# Reading a nanobody interface, one substitution at a time

The target is a cytoplasmic protein from Pseudomonas, and the sequence shown may be only one domain of it. The starting binder is a nanobody, a single antibody domain that binds mainly through three loops, CDR1 to CDR3.

Target: MNHFDTELEKSLKTDNIHYERLPKKDEENLINKIQQKITFSGSQINWKILQNATDLSHIDKSLAFSEISEKLNSLGVQRVIFLGDSAIEYAYSIAIADLRRALDIFAEFPQHTYIFPEQLHWIACLAFEGHIDYADLPYDEA
Starting nanobody: QVQLQESGGGLVQPGGSLRLSCAASGTSSGLKAMGWYRQAPGKERELVASILKSDRKYYAESVEGRFTISRDNVKNTLYLQMNSLKPEDTAMYYCRDEYTKSWGQGTQVTVSS

Predicted complex (target, then binder):
């Protein structure tokens, strides 16, 4: 486990955030599912082709995080996955009650952070440079 | 591209202090996530301290309580205050921009009688 994961877990524990570090196999499966559902333009999600794509980069960060939290709560999920593309090695499952505080913590790390429910029918990205976007994703066919 | 230049290394006796500096250029956004690393001869480069965007700091167990990382975004400079130095702190010290993954060229710290 690299030092960024160690720093992250210290911060989560200090704030009493309930989290699970996912096994690497589960993370690999999530990454594969993302790659199958999402088209990338270089290192960024191609937001323009996704349904209900919303750019929050122009509003206050606190309000953007509150909107992301409201959207995820409206999905009725109990846990949310946080997945980084660089500094943080592992994916983490965070209890929905702790979501707003977890957003502040993850946003500090030198990476893009993807945030989604396990079924991956919605996704947000917090870019390290400050861009914040979210969109709906298609449901899996039975 | 971010360019990093370390300074402030030197020879010091055990128990002494040094302050390392890392001057950054080529960034319009200031210093955000930064780290200090060190490499002793024949060993792998290891993290010494890191500082995140919010000023949250992390230290390797071997230096906690003795070293302090800080930054000055007016001067675009990262610092490492090293107190109570020990012979095992002898190494080449590097700063790193953790987002761009850019390294400085290093500054030597030698702790010896």
């Amino acid at each position: 486990m690299n030092h960024f994961d160690t720093e992250l877990e210290k911060s989560l524990k200090t704030d009493n955030i309930h989290y699970e570090r996912l096994p690497k196999k589960d993370e690999e499966n999530l990454i594969n599912k993302i790659q199958q559902k999402i088209t990338f333009s270089g290192s960024q999600i191609n937001w323009k082709i996704l349904q209900n794509a919303t750019d929050l980069s122009h509003i206050d960060k606190s309000l953007a995080f509150s909107e992301i939290s409201e959207k995820l709560n409206s999905l009725g999920v109990q846990r949310v996955i946080f997945l980084g593309d660089s500094a943080i090695e592992y994916a983490y499952s965070i209890a929905i009650a702790d979501l707003r505080r977890a957003l502040d913590i993850f946003a500090e790390f030198p990476q893009h952070t993807y945030i989604f429910p396990e079924q991956l029918h919605w996704i947000a990205c917090l870019a390290f440079e400050g861009h914040i976007d979210y969109a709906d994703l298609p449901y899996d066919e039975a | 591209q971010v360019q990093l230049q370390e300074s402030g290394g030197g020879l010091v006796q055990p128990g002494g202090s040094l302050r390392l500096s890392c001057a950054a250029s080529g960034t319009s956004s200031g210093l955000k996530a930064m780290g200090w690393y060190r490499q002793a001869p024949g060993k792998e480069r290891e993290l010494v301290a890191s500082i995140l965007k919010s000023d949250r700091k992390y230290y390797a167990e071997s230096v906690e309580g003795r070293f302090t990382i800080s930054r000055d975004n007016v001067k675009n400079t990262l610092y490492l205050q090293m107190n109570s130095l020990k012979p095992e702190d002898t190494a080449m010290y590097y700063c790193r921009d953790e987002y761009t993954k850019s390294w400085g060229q290093g500054t030597q710290v030698t702790v010896s009688s």

Binder residues are numbered sequentially along the chain. In the model, the nanobody sat over target helix residues such as His3, Phe4, Glu7 and Glu108, and over loop residues such as Pro110, Phe128 and Glu129. CDR1 lay near Pro110 and Phe128, CDR2 along the acidic helices, and CDR3 across Phe4, Pro110 and Glu129.

Nothing here was measured: the structures are computed, and each effect reported is a change in how a structure prediction model scored the interface. Each design changed the working design, meaning the best so far, in two or more places.

## 1. Lys53 and Tyr99

This design put isoleucine in place of Lys53 in CDR2 and tryptophan in place of Tyr99 in CDR3. The Lys53 side chain hydrogen-bonded to the backbone of target Ala107 and Phe128. Tyr99 lay against Pro110 and Phe128 and hydrogen-bonded to Glu129.

Computed binding went down sharply, and the working design stayed as it was. The model gave no reliable placement, so there are no new contacts to read. Both substitutions removed a hydrogen-bonding group that had been in use, which may have contributed.

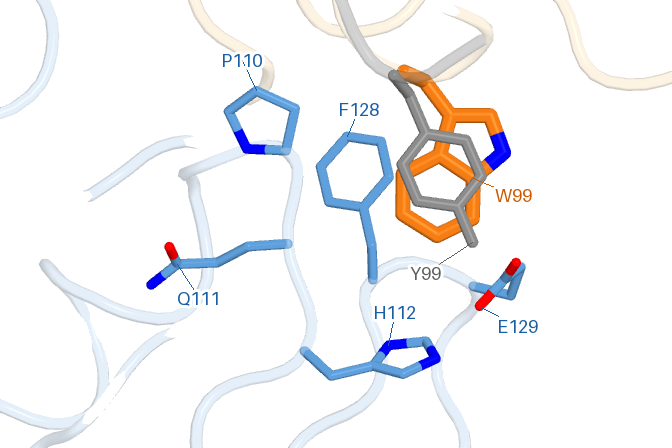
Tryptophan in place of Tyr99 (new side chain orange, old gray, target blue), laid onto the earlier pose near Pro110, Phe128 and Glu129. Each close-up shows one of several predicted models, with close polar atoms joined by dashes; some don't hold up in repeat predictions, and the text doesn't count them.

## 2. Ser29 and Ala33

Here leucine stood in place of Ser29 and asparagine in place of Ala33, both in CDR1. Ser29 had no steady contact, while Ala33 sat against target Pro110.

Predicted affinity was much lower, so neither substitution was kept. Again the interface could not be placed with confidence. One plausible factor is the larger, polar asparagine where a small residue had met a proline.

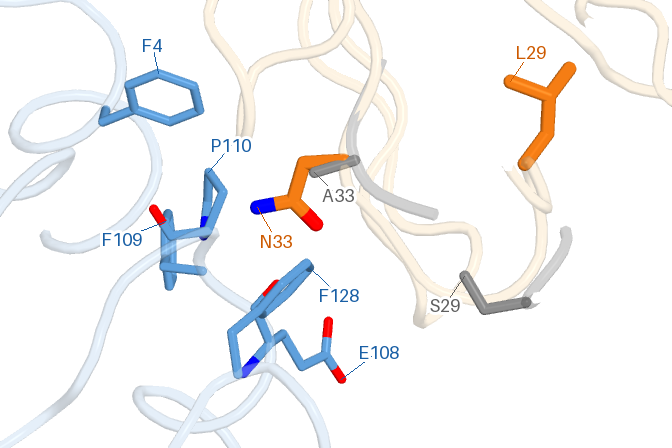
Leucine in place of Ser29 and asparagine in place of Ala33, laid onto the earlier pose near Phe109, Pro110 and Phe128.

## 3. Ser50 and Lys53

Two CDR2 residues changed: aspartate in place of Ser50, which had only grazed target His3, and serine in place of Lys53, with its hydrogen bonds to the backbone of Ala107 and Phe128.

By the score this design was far superior, and Asp50 and Ser53 were carried forward. Ser53 hydrogen-bonded to Glu108 through both backbone and side chain. Asp50 came near Glu7, a like charge that should repel, and Arg56 lost its hydrogen bond to Ser11. The contacts don't explain so large a gain.

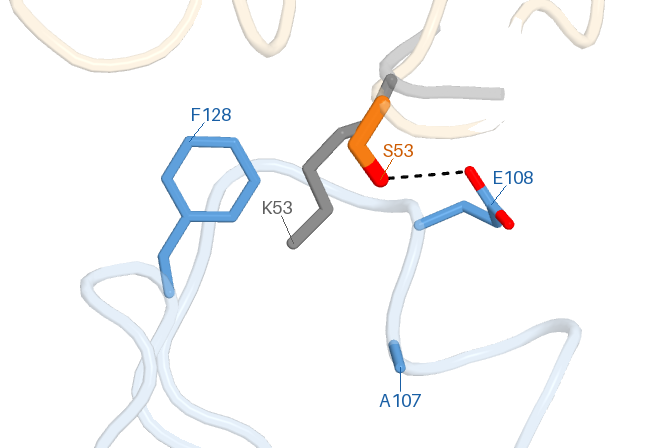
Serine in place of Lys53, near target Ala107, Glu108 and Phe128.

## 4. Ser54 and Tyr99

Leucine took the place of Ser54 in CDR2, and glycine the place of Tyr99. Ser54 hydrogen-bonded to Glu108 through backbone and side chain; Tyr99 still held Pro110, Phe128 and Glu129.

Predicted binding was much weaker, and the working design was unchanged. Leu54 kept only the backbone hydrogen bond and lay against Glu108, Gly99 made slight contact with Pro110 and Phe128, and the whole nanobody shifted. Glycine has no side chain to replace the tyrosine's ring and hydroxyl, a likely part of the loss.

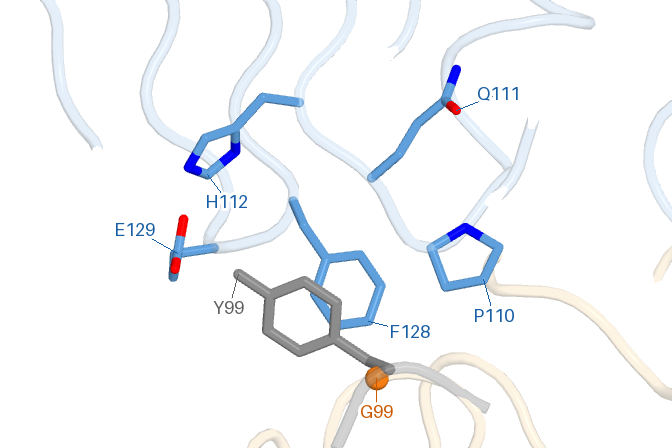
Glycine in place of Tyr99, near target Pro110, Phe128 and Glu129.

## 5. Tyr58 and Lys101

This design had histidine in place of Tyr58 in CDR2 and aspartate in place of Lys101 in CDR3. Tyr58 rested on target Glu7 and hydrogen-bonded to Ser11; Lys101 made only light contact with Ser86.

Computed binding went down, and both substitutions were dropped. His58 hydrogen-bonded to Glu7, while Asp101 found no steady partner. Reversing the charge at 101 may have hurt, but the contacts don't settle it.

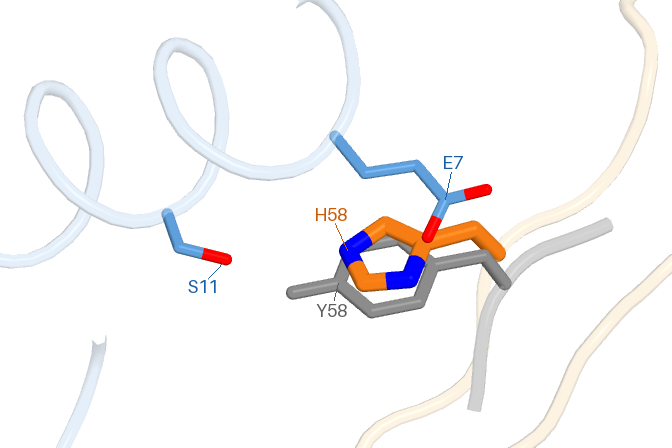
Histidine in place of Tyr58, near target Glu7 and Ser11.

## 6. Ala33 and Asp50

Valine replaced Ala33, the small CDR1 residue against Pro110, and leucine replaced Asp50, which sat close to Glu7.

The design was far inferior by the score, so Ala33 and Asp50 remained. No trustworthy arrangement emerged. Removing the like charge near Glu7 brought no visible benefit; perhaps the greasy leucine suited these polar surroundings poorly, or valine was too bulky at 33.

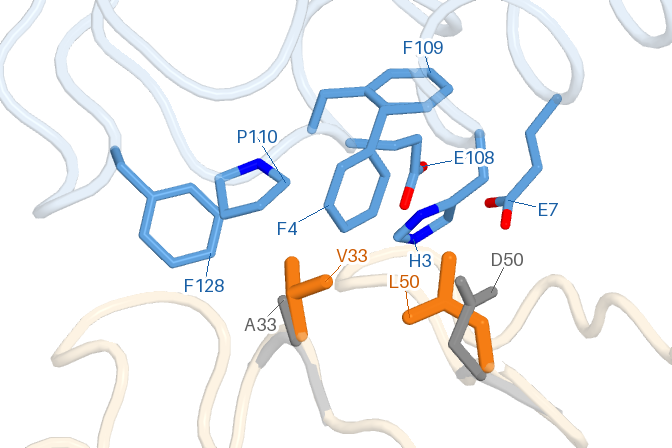
Leucine in place of Asp50 and valine in place of Ala33, laid onto the earlier pose near His3, Glu7 and Pro110.

## 7. Ser53 and Tyr58

Lysine returned in place of Ser53, which hydrogen-bonded to Glu108, and phenylalanine came in place of Tyr58, which touched Glu7 and hydrogen-bonded to Ser11.

Predicted affinity was higher, and the working design now carried Lys53 and Phe58 alongside Asp50. The Lys53 side chain reached the backbone of Phe128 and also lay along Glu108, where opposite charges probably helped. Phe58 kept to Glu7, Arg56 took up the hydrogen bond to Ser11, and Asp50 gained one to His3.

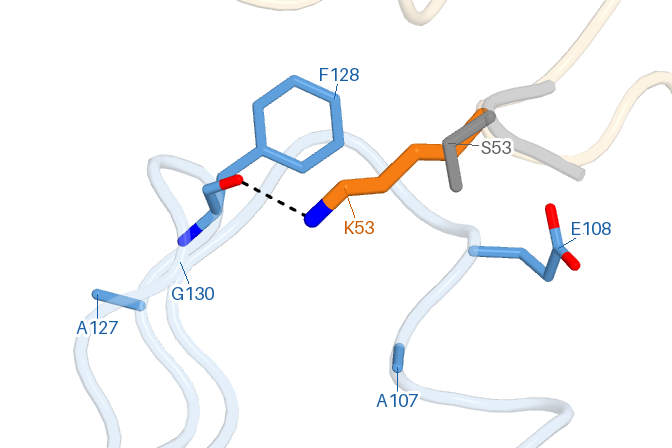
Lysine in place of Ser53, near target Ala107, Glu108 and Phe128.

## 8. Leu52 and Phe58

Within CDR2, glutamine stood in place of Leu52, which covered target Glu108 and Phe109, and leucine in place of Phe58, which lay on Glu7.

Predicted binding was much weaker, and neither change was kept. Gln52 and Leu58 both made only marginal contact, and Asp50 lost its hydrogen bond to His3. New contacts elsewhere, including a salt bridge from Arg56 to Glu7, did not compensate. Polar glutamine is probably a poorer match for Phe109 than leucine.

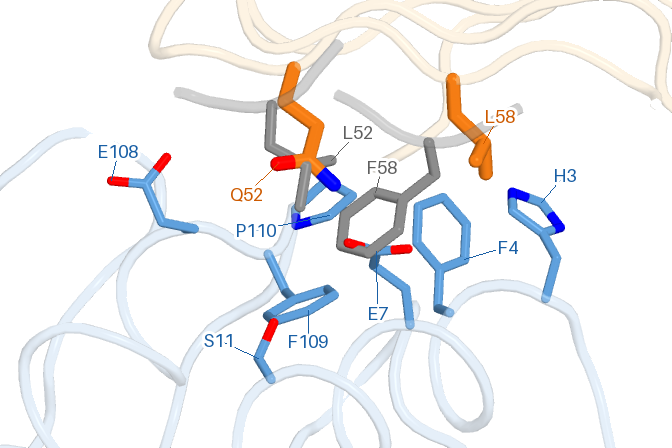
Glutamine in place of Leu52 and leucine in place of Phe58, near target His3, Glu7 and Phe109.

## 9. Lys32 and Ser54

Aspartate took the place of Lys32, a CDR1 residue lying on target Phe128, and asparagine the place of Ser54, which hydrogen-bonded to Glu108.

The score rated this design superior, and Asp32 and Asn54 joined the working design. Asp32 still touched Phe128, and the Asn54 side chain still hydrogen-bonded to Glu108. Arg56 now formed a salt bridge with Glu108, a favorable pairing of charges that may explain part of the gain, although Leu52 and Lys53 each lost a contact there.

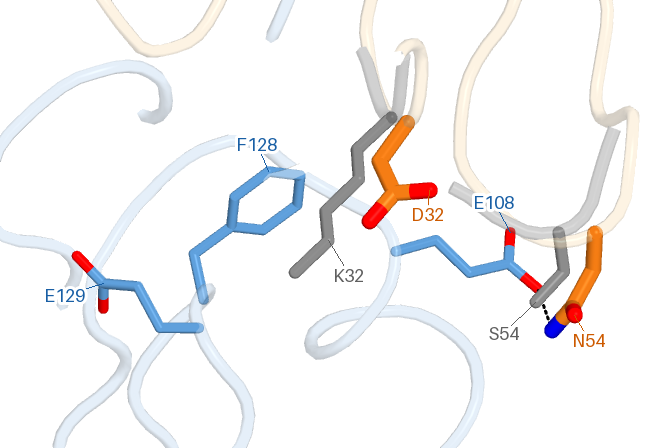
Asparagine in place of Ser54 and aspartate in place of Lys32, near target Glu108, Phe128 and Glu129.

## 10. Phe58 and Tyr99

Tryptophan replaced Phe58, which rested on Glu7, and histidine replaced Tyr99, with its contacts to Pro110, Phe128 and Glu129.

Computed binding fell a long way, leaving the working design as it was. Trp58 spread over Glu7, Lys10 and Ser11, but His99 kept only Phe128, and Asp50 lost its hydrogen bond to His3. The bulk of tryptophan may have disturbed its neighbors.

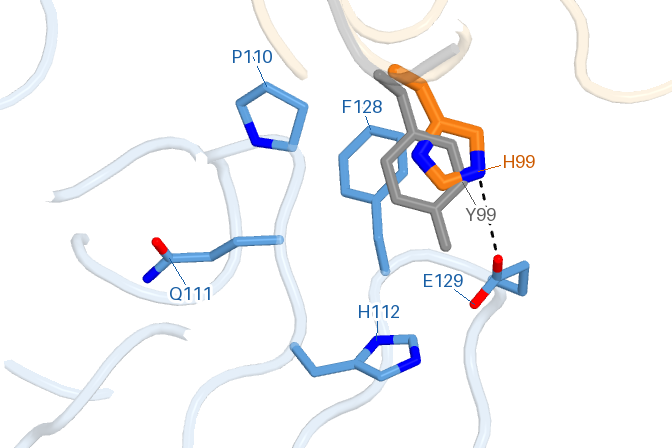
Histidine in place of Tyr99, near target Pro110, Phe128 and Glu129.

## 11. Leu52 and Tyr99

Proline came in place of Leu52, by now touching only Phe109, and threonine in place of Tyr99, still on Pro110, Phe128 and Glu129.

Predicted affinity was far lower, and both substitutions were discarded. The model could not settle the complex. Threonine keeps a hydroxyl but has no aromatic ring, while proline stiffens the backbone; either could have mattered.

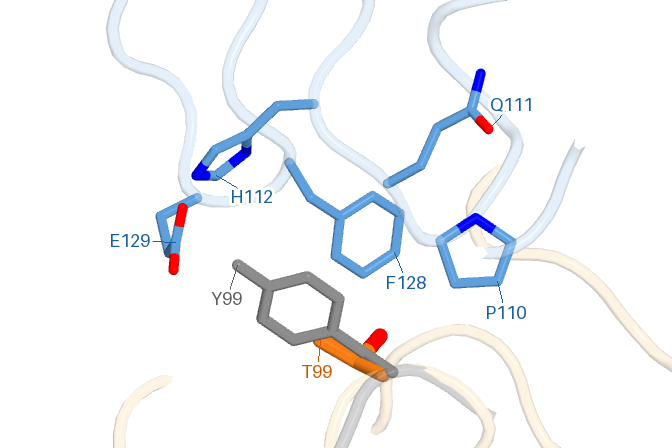
Threonine in place of Tyr99, laid onto the earlier pose near Pro110, Phe128 and Glu129.

## 12. Arg56, Phe58, Glu98 and Tyr99

Four residues changed: lysine in place of Arg56, tyrosine in place of Phe58, tyrosine in place of Glu98 and aspartate in place of Tyr99. Arg56 bridged to Glu108 and hydrogen-bonded to Ser11, Phe58 met Glu7, Glu98 in CDR3 touched Phe4 and Pro110, and Tyr99 kept its usual contacts.

The design was greatly inferior by the score, and none of the four was adopted. With no dependable pose, the loss can't be divided among them. Aspartate near Glu129 would put like charges together, one possible factor.

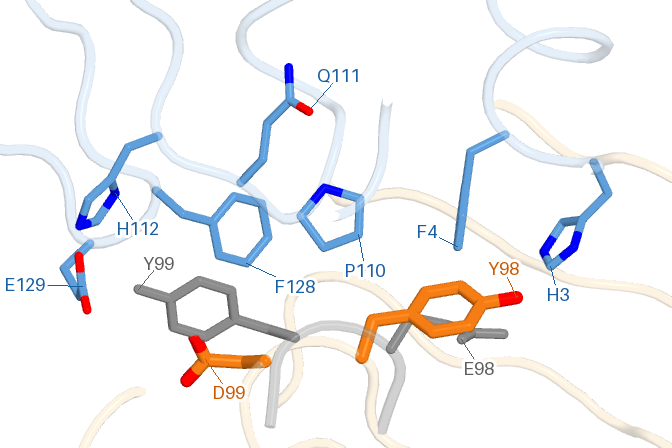
Aspartate in place of Tyr99 and tyrosine in place of Glu98, laid onto the earlier pose near Phe4, Pro110 and Glu129.

## 13. Phe58 and Glu98

This design took just two of those substitutions, tyrosine in place of Phe58 and tyrosine in place of Glu98. The old residues touched Glu7, and Phe4 with Pro110, respectively.

Predicted binding was again much weaker, and the working design stood. No firm placement was found. Since earlier working designs had carried Tyr58, suspicion falls more on the bulky, uncharged Tyr98, though the pair was never separated.

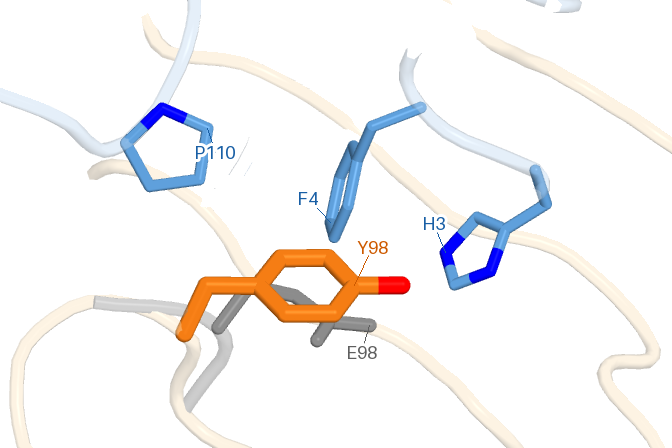
Tyrosine in place of Glu98, laid onto the earlier pose near target His3, Phe4 and Pro110.

## 14. Asp32 and Tyr99

Glutamate stood in place of Asp32, on Phe128, and arginine in place of Tyr99, on Pro110, Phe128 and Glu129.

Computed binding went down, so both old residues stayed. Glu32 still touched Phe128. Arg99 formed a salt bridge with Glu129 and a hydrogen bond to His112, yet Asn54 lost its hydrogen bond to Glu108. Charge pairing apparently did not make up for the missing tyrosine.

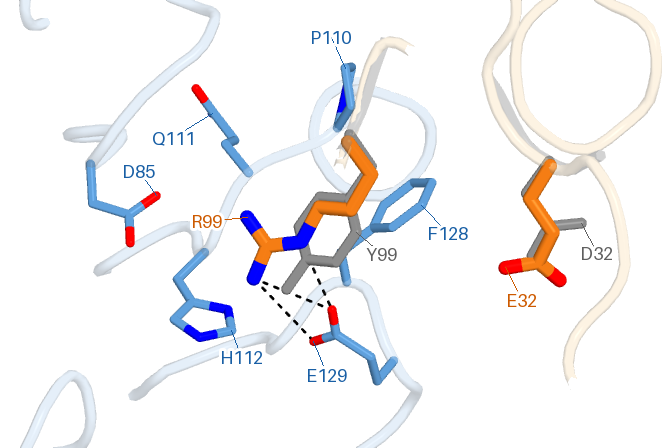
Arginine in place of Tyr99 and glutamate in place of Asp32, near target Pro110, His112 and Glu129.

## 15. Asp32, Ala33, Leu52 and Lys53

Asparagine replaced Asp32, glycine replaced Ala33, isoleucine replaced Leu52 and arginine replaced Lys53. The old residues touched Phe128; Pro110 and Phe128; Phe109; and Glu108 and Phe128.

Predicted affinity was higher, and all four were carried forward. Asn32 kept Phe128, and Gly33 made only slight contact. Ile52 covered Glu108, Phe109 and Pro110. Arg53 held Glu108 and the backbone of Phe128, despite nearby Lys61, while Ser28 and Ser29 now met Phe128. This broader contact probably helped, but no single substitution can claim the gain.

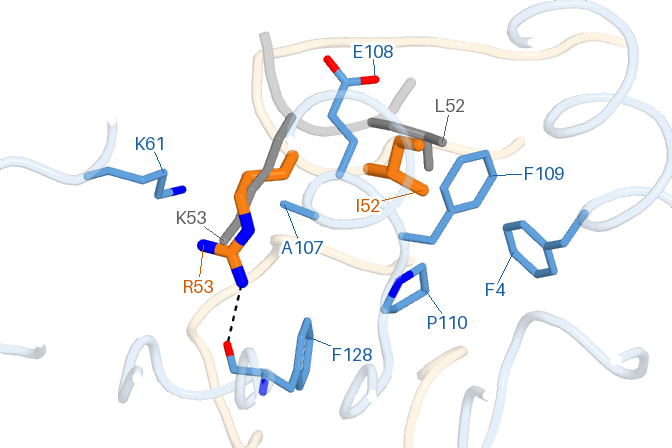
Arginine in place of Lys53 and isoleucine in place of Leu52, near target Lys61, Glu108, Phe109 and Phe128.

## 16. Ile52 and Tyr99

Leucine returned in place of Ile52, and arginine was placed at Tyr99. In the working design Tyr99 now hydrogen-bonded to Asp85 and His112 and lay against Ser86, Pro110 and Phe128.

Predicted binding was much weaker, and neither change was kept. Leu52 lost Glu108. Arg99 bridged to Asp85 and kept many neighbors, but Ser28 and Ser29 lost contacts with Phe128. As before, a new salt bridge seems not to have replaced what tyrosine provided.

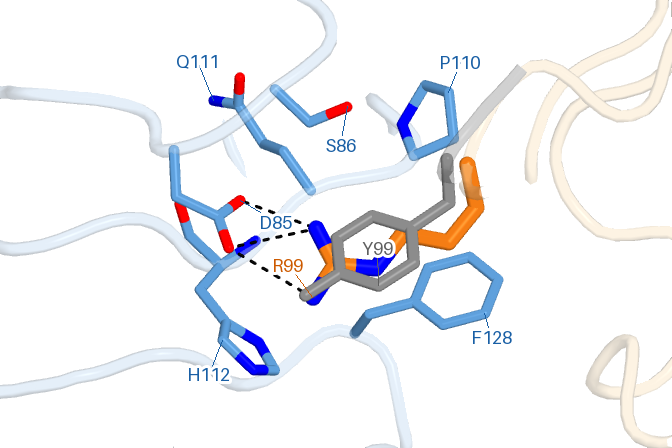
Arginine in place of Tyr99, near target Asp85, Pro110, His112 and Phe128.

## 17. Ser29 and Asp50

Histidine took the place of Ser29, whose side chain hydrogen-bonded to the backbone of Phe128, and glutamate the place of Asp50, which hydrogen-bonded to His3 and touched Phe4.

By the score the design was far inferior, and the working design was untouched. His29 lay on Phe128 without the hydrogen bond. Glu50 kept its hydrogen bond to His3 and its contact with Phe4. The charge was the same, so glutamate's extra length may matter, but these modest changes don't fully explain the large drop.

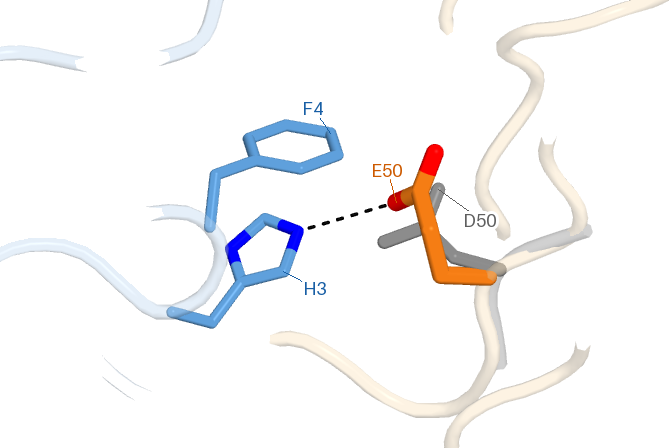
Glutamate in place of Asp50, near target His3 and Phe4.

## 18. Asp50, Ile52, Phe58 and Tyr99

Serine replaced Asp50, valine replaced Ile52, leucine replaced Phe58 and proline replaced Tyr99. The old residues held His3 and Phe4; Glu108, Phe109 and Pro110; Phe4, Glu7 and Phe109; and the Asp85 to Phe128 surface.

Computed binding dropped steeply, and all four were rejected. Ser50 lost His3, Val52 kept only Pro110, Leu58 lost Phe109, and Pro99 kept only Pro110 and Phe128. Smaller side chains probably left less contact, though the shares can't be separated.

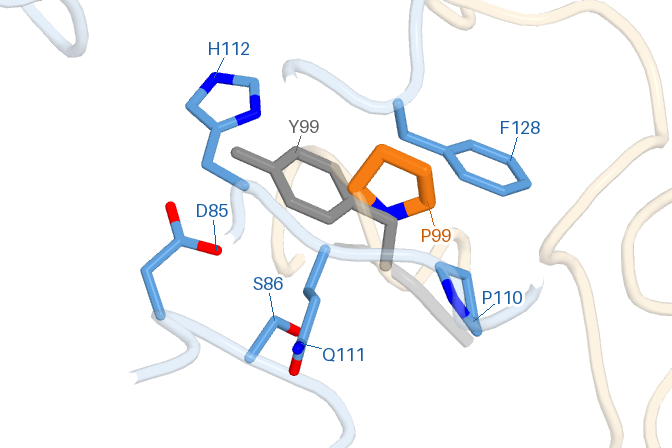
Proline in place of Tyr99, near target Asp85, Ser86, Pro110 and Phe128.

## The final design

The best design overall was design 15, with predicted binding much stronger than the start. It differs by Asn32, Gly33, Asp50, Ile52, Arg53, Asn54 and Phe58.

Final nanobody: QVQLQESGGGLVQPGGSLRLSCAASGTSSGLNGMGWYRQAPGKERELVADIIRNDRKFYAESVEGRFTISRDNVKNTLYLQMNSLKPEDTAMYYCRDEYTKSWGQGTQVTVSS

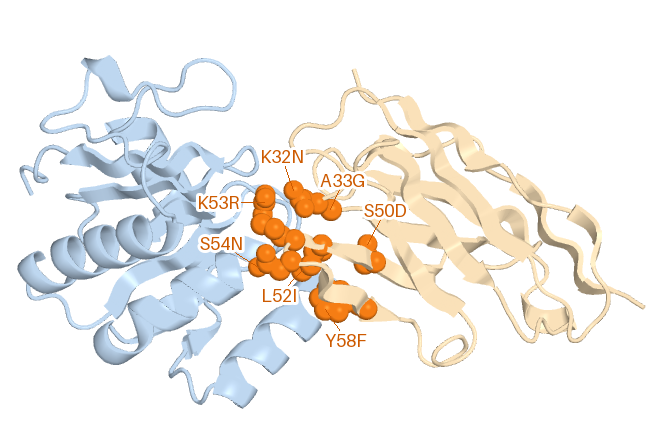
The whole final complex, with the target pale blue, the nanobody pale orange and the side chains that differ from the start as orange spheres.

## What this target wants from a binder

The predictions favor a tyrosine at 99, combining an aromatic ring with a hydroxyl, over the Pro110 and Phe128 surface. Every replacement tried there scored worse, including arginine with its new salt bridges, though always alongside another substitution.

In CDR2, they favor aspartate at 50 near His3; leucine, serine and the longer glutamate all appeared in losing designs. Position 52 calls for a branched, greasy side chain against Phe109, with isoleucine in the best design and glutamine and proline in poor ones. At 53, a positive side chain suits Glu108 and the backbone of Phe128, although serine also featured in an improved design. Asparagine at 54 and arginine at 56 both engage Glu108, and phenylalanine is favored at 58, where leucine, histidine and tryptophan came with losses.

In CDR1, small residues look safest at 33, and serine at 29. Glu98 is best left alone. The designs to avoid, by these predictions, are those that trade Tyr99 for charge or flexibility, or put bulk at 33. Because substitutions always came in groups, each lesson is a lead to test, not a settled rule.